A helical minibinder against a KilA-N domain protein

The binder covers a largely helical surface of a KilA-N domain-containing protein from Halopseudomonas, reaching onto the neighbouring loops and strands. This surface mixes hydrophobic side chains with polar and charged ones, and the 92-residue binder meets it with its second and third helices.

Target sequence: MTNTNIITRDYNGNVFHFREDGYFNMTKATKAFGKQLINFWSNVSTTEYILELAAAVDTHWNPNVFSNRLERVQAARSLLTNSFQGRAGGTWGHPKLAVFFARWLDIKFAVFCDMVIDDILNKKAELTITKPEESAVMASL

Starting binder: MSRDDRLFEAFLEGLSPQAQRVFRQFWQDYQDERDAEDEDASIAERERDDEQFVDGAFAQYRNLTGGRLSAEDRAELEAFRQFIRAVRRLHQ

In silico complex, binder last:
């Protein structure tokens, strides 16, 4: 399974891009709403959120290795995003960042993103196998 | 390395170490914004968007530095504004 496959979904006539690992193109989404992504990063609430999220998603997160808060925040952003130049360009955000980010754009869009990401990740989990036989026996009762 | 990237690296050499670390991220963000520009946008619209981007960079830097910008911080951010304006003029 590769993380380079792009999943597209339509929302209000705009096409939004997801990876199979649930990463989400934040740059393109921000443009679709007539905003600039740098303003998301400028919010204090974003800074507080990504520091907490980094600690939650990375078991090796150690804030004490950073010289100051600025470096700690930059490290958290680097953990939670991938940025690429060129054809697939833009900043792609971790699935657990995506709903917080989407709420900054629009609350209905955030619900949409949550449902798309859950759908992507649930299909991936099903493919990595759970024995369904116990559930099927119960359902046949 | 692009011509714009070489110009950016030359610009960075005169800045504080903290600004150099943060402005590299701003530069990547700006290039992402520019790559995503509406192909039909006027030059005036693009220049307005650039000014708004730099205003966002001021806000983000203020956030990262604990809510206040020193006189040096403001001077370096203003130099970044002039750099963005110069790069825009090279591309029209």
């Amino acid at each position: 399974m590769t993380n380079t496959n792009i999943i597209t979904r339509d929302y209000n006539g705009n096409v939004f891009h997801f990876r199979e690992d649930g990463y989400f193109n934040m740059t393109k989404a921000t443009k679709a709403f007539g905003k600039q992504l740098i303003n998301f990063w400028s919010n204090v609430s974003t800074t507080e959120y990504i520091l907490e999220l980094a600690a939650a998603v990375d078991t090796h997160w150690n804030p004490n290795v950073f010289s100051n808060r600025l470096e700690r925040v930059q490290a958290a952003r680097s953990l939670l995003t991938n940025s690429f130049q060129g054809r697939a360009g833009g900043t792609w955000g971790h699935p657990k960042l995506a709903v917080f980010f989407a709420r900054w754009l629009d609350i209905k869009f955030a619900v949409f993103c949550d449902m798309v990401i859950d759908d992507i990740l649930n299909k991936k989990a099903e493919l990595t196998i759970t024995k369904p036989e116990e559930s099927a026996v119960m359902a046949s009762l | 390395m692009s011509r714009d990237d070489r110009l950016f690296e030359a610009f960075l050499e005169g800045l504080s170490p903290q600004a150099q670390r943060v402005f590299r991220q701003f530069w990547q963000d700006y290039q992402d914004e520019r790559d995503a520009e509406d192909e039909d946008a006027s030059i005036a619209e693009r220049e307005r968007d650039d000014e708004q981007f730099v205003d966002g960079a001021f806000a983000q830097y203020r956030n990262l530095t604990g809510g206040r910008l020193s006189a040096e911080d403001r001077a370096e951010l203003e130099a970044f504004r002039q750099f963005i304006r110069a790069v825009r003029r090279l591309h029209q």

All structures and effects on binding described here come from computational prediction, not from experiments. Each variant is made from, and compared with, the reference, meaning the leading design at that point. Substitutions are always in the binder, and target residues are marked as such.

1. Gln18→Glu lowers predicted affinity. In helix 2, the glutamine rests against target Leu70, whereas the glutamate only grazes that residue and target Asn68. A charge may be less welcome than a neutral amide beside a hydrophobic side chain. The starting design remains the reference.

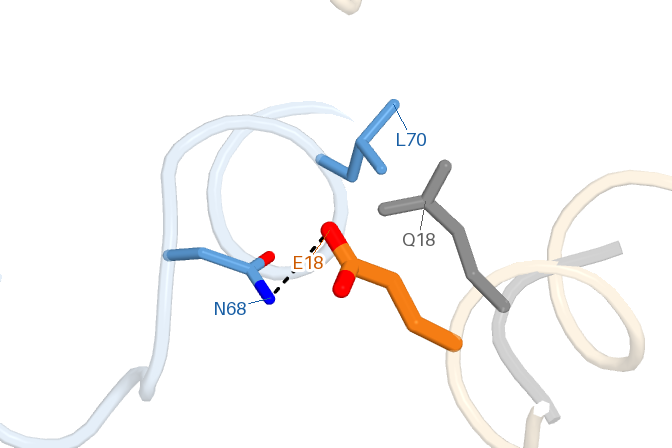
Gln18→Glu near target Asn68 and Leu70, with the old side chain gray, the new one orange and target residues blue. Only one of the repeated predictions is pictured each time, with dashes for its possible hydrogen bonds; the text follows the consensus of the predictions, so the two can differ.

2. Asp49→Glu leaves predicted affinity about the same. This helix 3 residue keeps its hydrogen bond to target Gln36, a bond made through backbone, which may explain why side-chain length matters little. Binder Gln31 gains a hydrogen bond to target Gln85 without evident benefit. The reference stays.

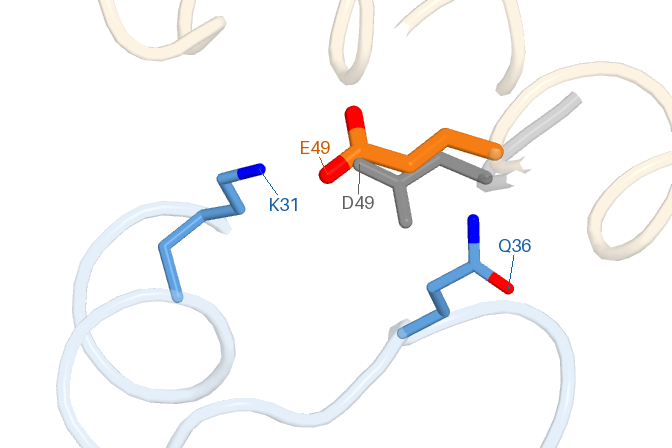
Asp49→Glu with target Lys31 and Gln36.

3. With Glu33→Arg, Phe53→Glu and Leu64→Asn, predicted affinity is far lower, and the model cannot place the binder reliably. In the reference, Glu33 forms a salt bridge with target Lys31, Phe53 covers target Ile38, and Leu64 lies against target Leu70 and Val73. Reversing a charge and making two hydrophobic residues polar could each do harm, but their shares cannot be separated. All are discarded.

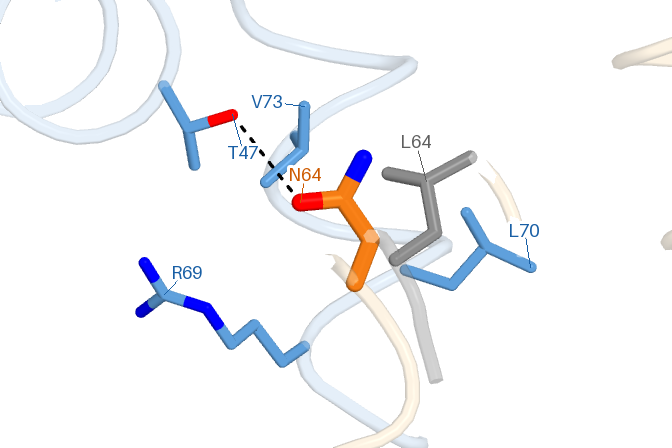
Leu64→Asn with target Thr47, Arg69, Leu70 and Val73.

4. Ala36→Glu, Gln60→Tyr and Leu64→Tyr together give lower predicted affinity. Glu36 adds a salt bridge to target Lys28, Tyr60 extends to target Leu70 and Gln74, and Tyr64 hydrogen-bonds to target Thr47 and the Trp41 backbone. These gains do not explain the decline, though two large rings on adjacent helical turns might strain the fit. The reference is unchanged.

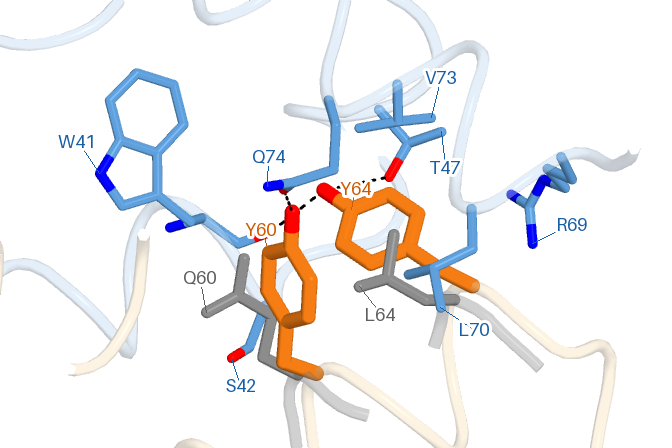
Gln60→Tyr and Leu64→Tyr among target Trp41, Ser42, Thr47, Leu70, Val73 and Gln74.

5. Predicted affinity falls sharply with Ala36→Gly, Ala57→Gln and Asn63→Ala, and no dependable binding arrangement emerges. Alanine cannot reproduce the hydrogen bonds from the Asn63 side chain to target Thr47 and the backbone of Ser42 and Asn43. Glycine may also loosen helix 2 beside target Lys31, and glutamine may crowd target Ile38, so the cause is uncertain. None is kept.

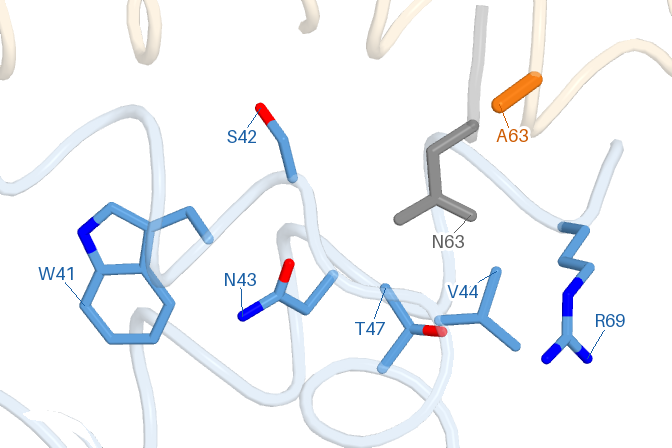
Asn63→Ala with target Ser42, Asn43, Val44, Thr47 and Arg69.

6. Gln60→Tyr alone raises predicted affinity. The glutamine contacts target Trp41 and Ser42. Tyrosine keeps both, reaches target Ile38 and hydrogen-bonds to target Gln74 and Arg77. A ring tipped with a hydroxyl seems well suited to this hydrophobic patch with a polar rim, suggesting that the loss in variant 4 involved the accompanying substitutions. This becomes the reference.

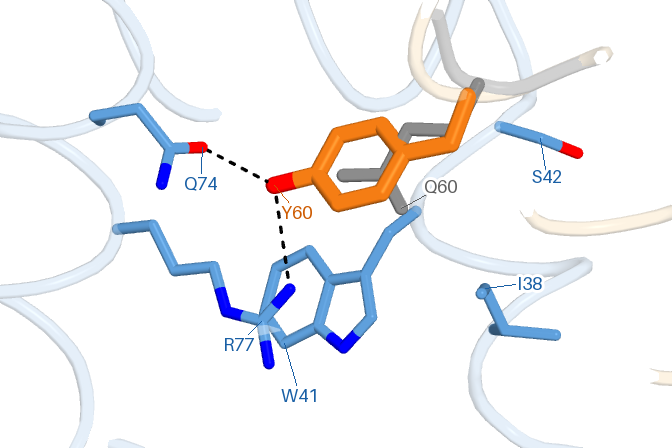
Gln60→Tyr with target Ile38, Trp41, Ser42, Gln74 and Arg77.

7. Asn63→Gln makes little difference to predicted affinity. The longer amide still touches target Val44 and hydrogen-bonds to target Thr47, Arg69 and the Ser42 backbone, although the bond to Asn43 disappears. Either amide apparently serves this polar site. Asn63 stays.

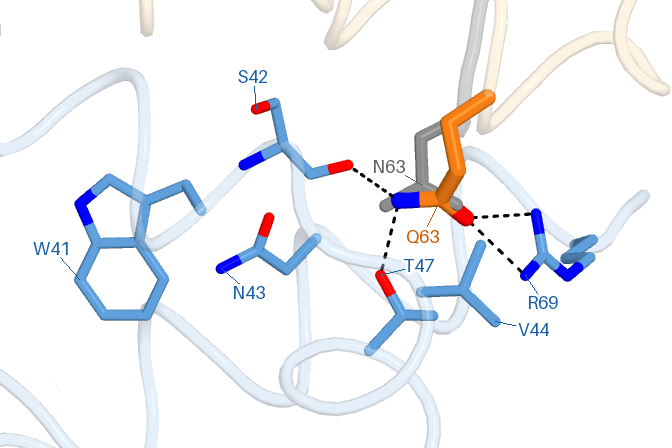
Asn63→Gln with target Ser42, Asn43, Val44, Thr47 and Arg69.

8. For Asp32→Pro, Ala59→Lys and Thr65→Ala, predicted affinity is lower. Pro32 still meets target Gly90 and Lys59 gains a hydrogen bond to target Asn43, while Ala65 gives up a faint contact with target Leu70. Binder Tyr60 loses its hold on target Ile38 and Gln74. Proline may distort helix 2, but its effect is not isolated. The set is dropped.

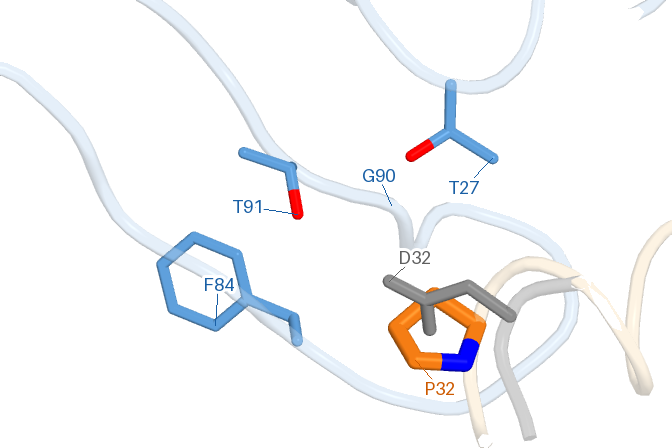
Asp32→Pro near target Thr27, Phe84, Gly90 and Thr91.

9. Gln28→Tyr, Tyr61→Arg and Asn63→Ala bring a large drop in predicted affinity. Tyr28 gains hydrogen bonds to the backbone of target Ser83 and Phe84, but Arg61 finds no lasting partner and Ala63 merely brushes target Ser42 and Val44. Binder Tyr60 also loses its hydrogen bonds. Removal of the Asn63 amide, shared with variant 5, is a plausible but unproven cause. The reference holds.

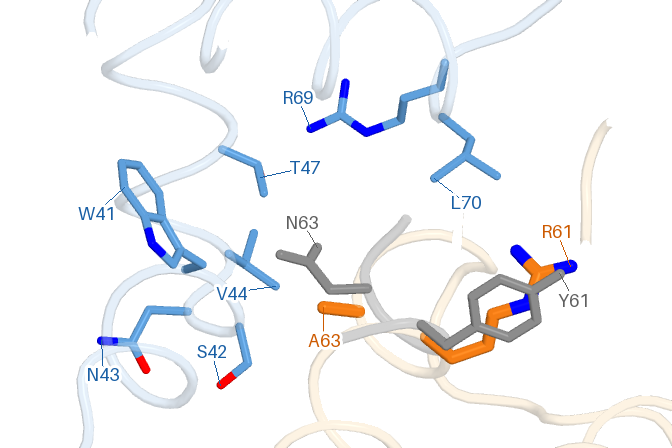
Asn63→Ala and Tyr61→Arg with target Ser42, Val44, Thr47, Arg69 and Leu70.

10. Predicted affinity is lower with Asp35→Gln, Phe53→Arg and Ala59→Leu. Gln35 drifts from target Gly86, and Leu59, like the alanine, only skims target Ser42. Arg53 still lies against target Ile38 but lacks the backbone hydrogen bond to target Gln36. A charged side chain is probably a poorer cover for isoleucine than a phenyl ring, although the other substitutions may contribute. None is retained.

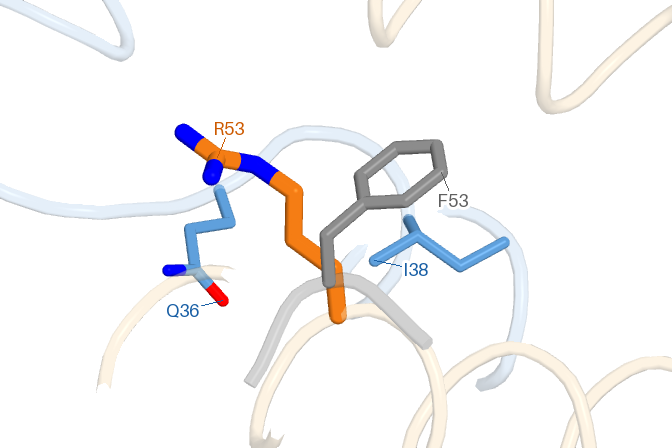
Phe53→Arg with target Gln36 and Ile38.

11. Glu37→Trp, Gln52→Tyr and Ala59→Gln also lower predicted affinity. Trp37, in a binder loop, lies against target Lys31 and Gln36, where glutamate only grazed the lysine. Tyr52 and Gln59 remain marginal, and binder Asn63 fits less closely against target Ser42. The contacts offer no clear explanation, and the reference stands.

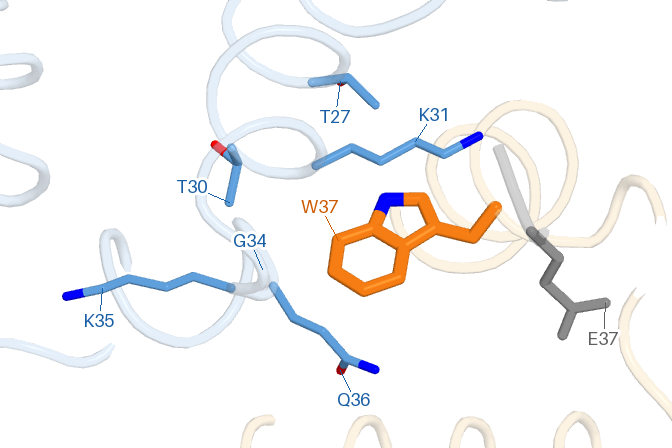
Glu37→Trp near target Lys31, Lys35 and Gln36.

12. With Phe26→Trp, predicted affinity is much lower. Phenylalanine in helix 2 sits against target Ile38, yet the bigger tryptophan hardly reaches it. Binder Tyr60 also loses contact with Ile38 and its bond to target Gln74. The indole probably does not fit and disturbs its neighbours, and new hydrogen bonds from binder Gln18 and Gln25 fail to compensate. Phe26 stays.

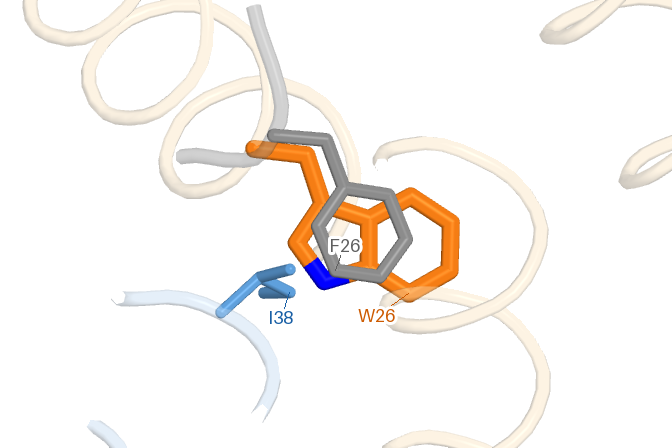
Phe26→Trp beside target Ile38.

13. Asp38→Glu, Phe53→Asn and Tyr61→Glu reduce predicted affinity greatly, leaving the binder's placement uncertain. In the reference, Asp38 and Tyr61 only brush target Lys31 and Leu70, respectively, while Phe53 is firmly against target Ile38. Losing that ring is a likely contributor, as in variants 3 and 10, though losing Tyr61 could also unsettle the binder's fold. The set is discarded.

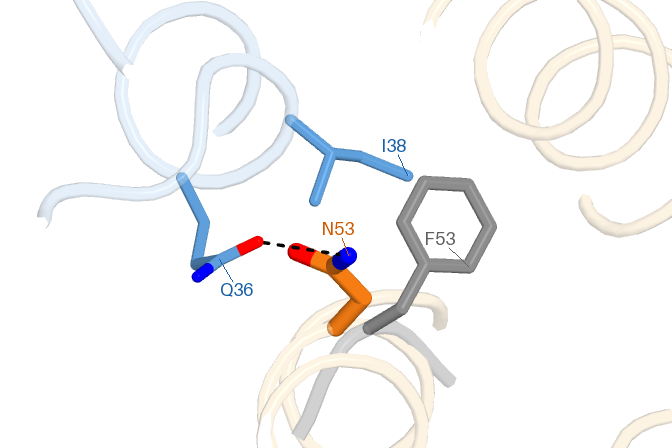
Phe53→Asn with target Gln36 and Ile38.

14. Gln52→Glu leaves predicted affinity essentially level. Both side chains make only glancing contact with target Gln36, so the added charge on helix 3 probably has little to interact with. Gln52 stays.

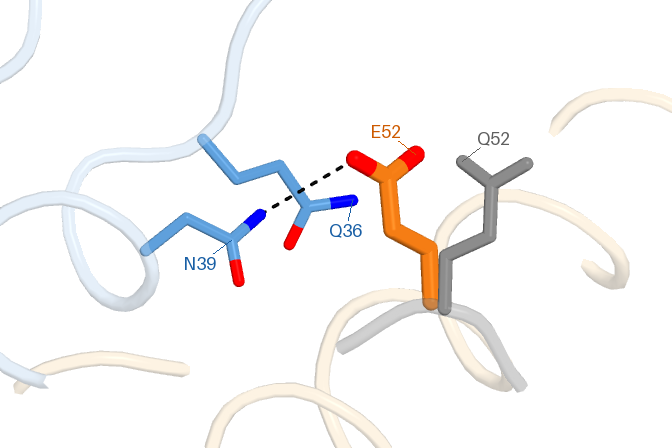
Gln52→Glu near target Gln36 and Asn39.

15. After Asp35→Asn, predicted affinity is about unchanged. Either residue just reaches target Gly86, suggesting that the charge matters little. Binder Tyr60 loses contact with target Ile38, and binder Asn63 loses a hydrogen bond to target Arg69, without evident cost. The reference keeps Asp35.

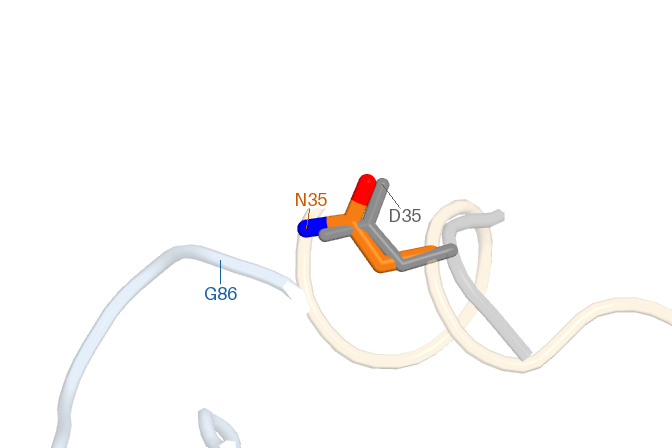
Asp35→Asn beside target Gly86.

16. Glu33→Gln has no clear effect on predicted affinity. Both residues lie against target Gln36. The starting design's salt bridge to target Lys31 is not a steady feature of this reference, which may be why neutralizing the charge is tolerated. Glu33 is retained.

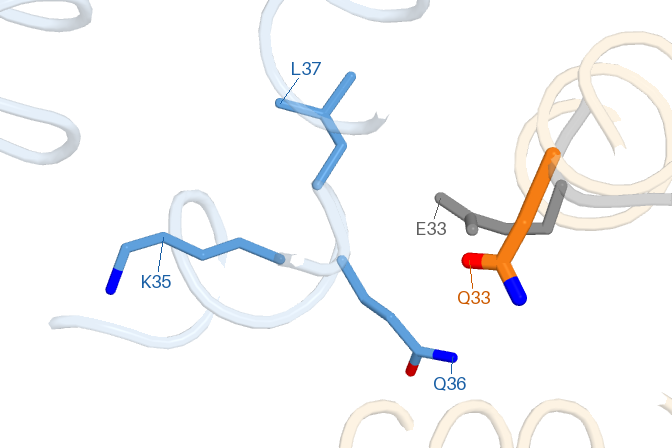
Glu33→Gln with target Lys35, Gln36 and Leu37.

17. Predicted affinity is far lower with Asp29→Val, Glu37→Val and Ala57→Val. Val29 cannot form the aspartate's salt bridge with target Arg77, and Val37 slips away from target Lys31. Val57 now presses against target Ile38, while binder Tyr60 loses that contact. Both the missing charge pair and crowding at Ile38 are plausible causes. None carries forward.

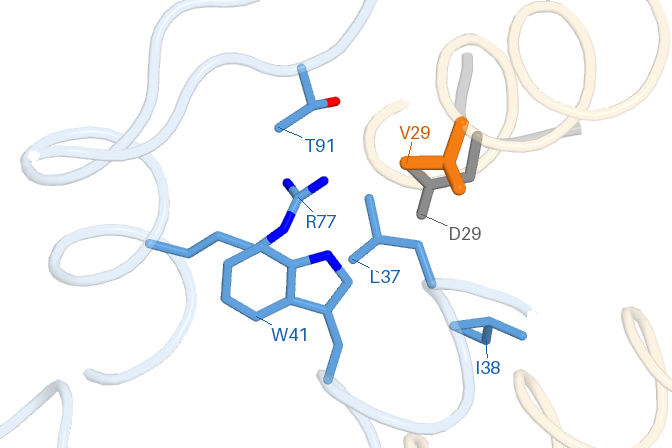
Asp29→Val with target Leu37, Ile38, Arg77 and Thr91.

18. Val22→Ala, Asp32→Leu and Asp49→Asn give higher predicted affinity. Leu32 keeps the contact with target Gly90 and adds Gln85, while Asn49 preserves the backbone bond to target Gln36. Ala22 withdraws from target Leu70, which binder Arg21 now touches, and binder Gln25 hydrogen-bonds to target Gln74 as Tyr60 lets go. Binder Phe26 loses contact with target Ile38. Better nonpolar coverage by leucine and room freed by alanine could both help, but neither is isolated. This becomes the reference.

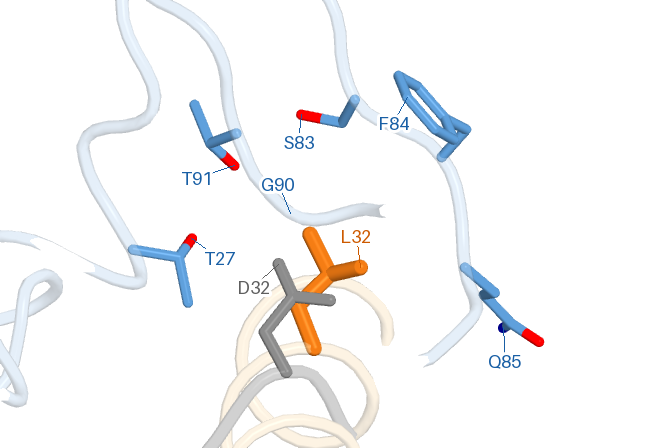
Asp32→Leu near target Phe84, Gln85, Gly90 and Thr91.

Variant 18 is the best design overall, carrying Val22→Ala, Asp32→Leu, Asp49→Asn and Gln60→Tyr. Its interface is modelled with confidence, and its predicted affinity is far higher than that of the starting design.

Final binder: MSRDDRLFEAFLEGLSPQAQRAFRQFWQDYQLERDAEDEDASIAERERNDEQFVDGAFAYYRNLTGGRLSAEDRAELEAFRQFIRAVRRLHQ

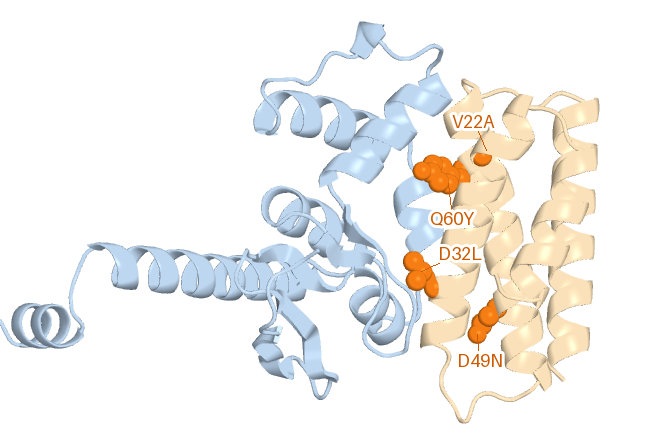
The final complex, with the target pale blue, the binder pale orange and side chains that differ from the start as orange spheres.

On helix 3, the predictions favor tyrosine at binder position 60, spanning target Ile38, Trp41 and Ser42 with its hydroxyl toward Arg77. They favor an amide at 63, either asparagine or glutamine, for target Thr47, Arg69 and the nearby backbone. Phe53 over target Ile38 and Leu64 over target Leu70 and Val73 also appear worth keeping, although they were changed only in combination.

On helix 2, the favored design pairs Asp29 with target Arg77 and sets Arg21 and Gln25 around target Gln74. It combines a small residue at 22 with leucine at 32, the latter against target Gln85 and Gly90. Binder positions 33, 35, 49 and 52 tolerate conservative polar swaps.

The clearest things to avoid, by these predictions, are tryptophan at 26 and glutamate at 18. Combinations that remove the amide at 63, make 53 polar or enlarge 57 also fare poorly. Extra contacts alone do not ensure higher predicted affinity, and the models seem to prefer side chains that fit without displacing their neighbours.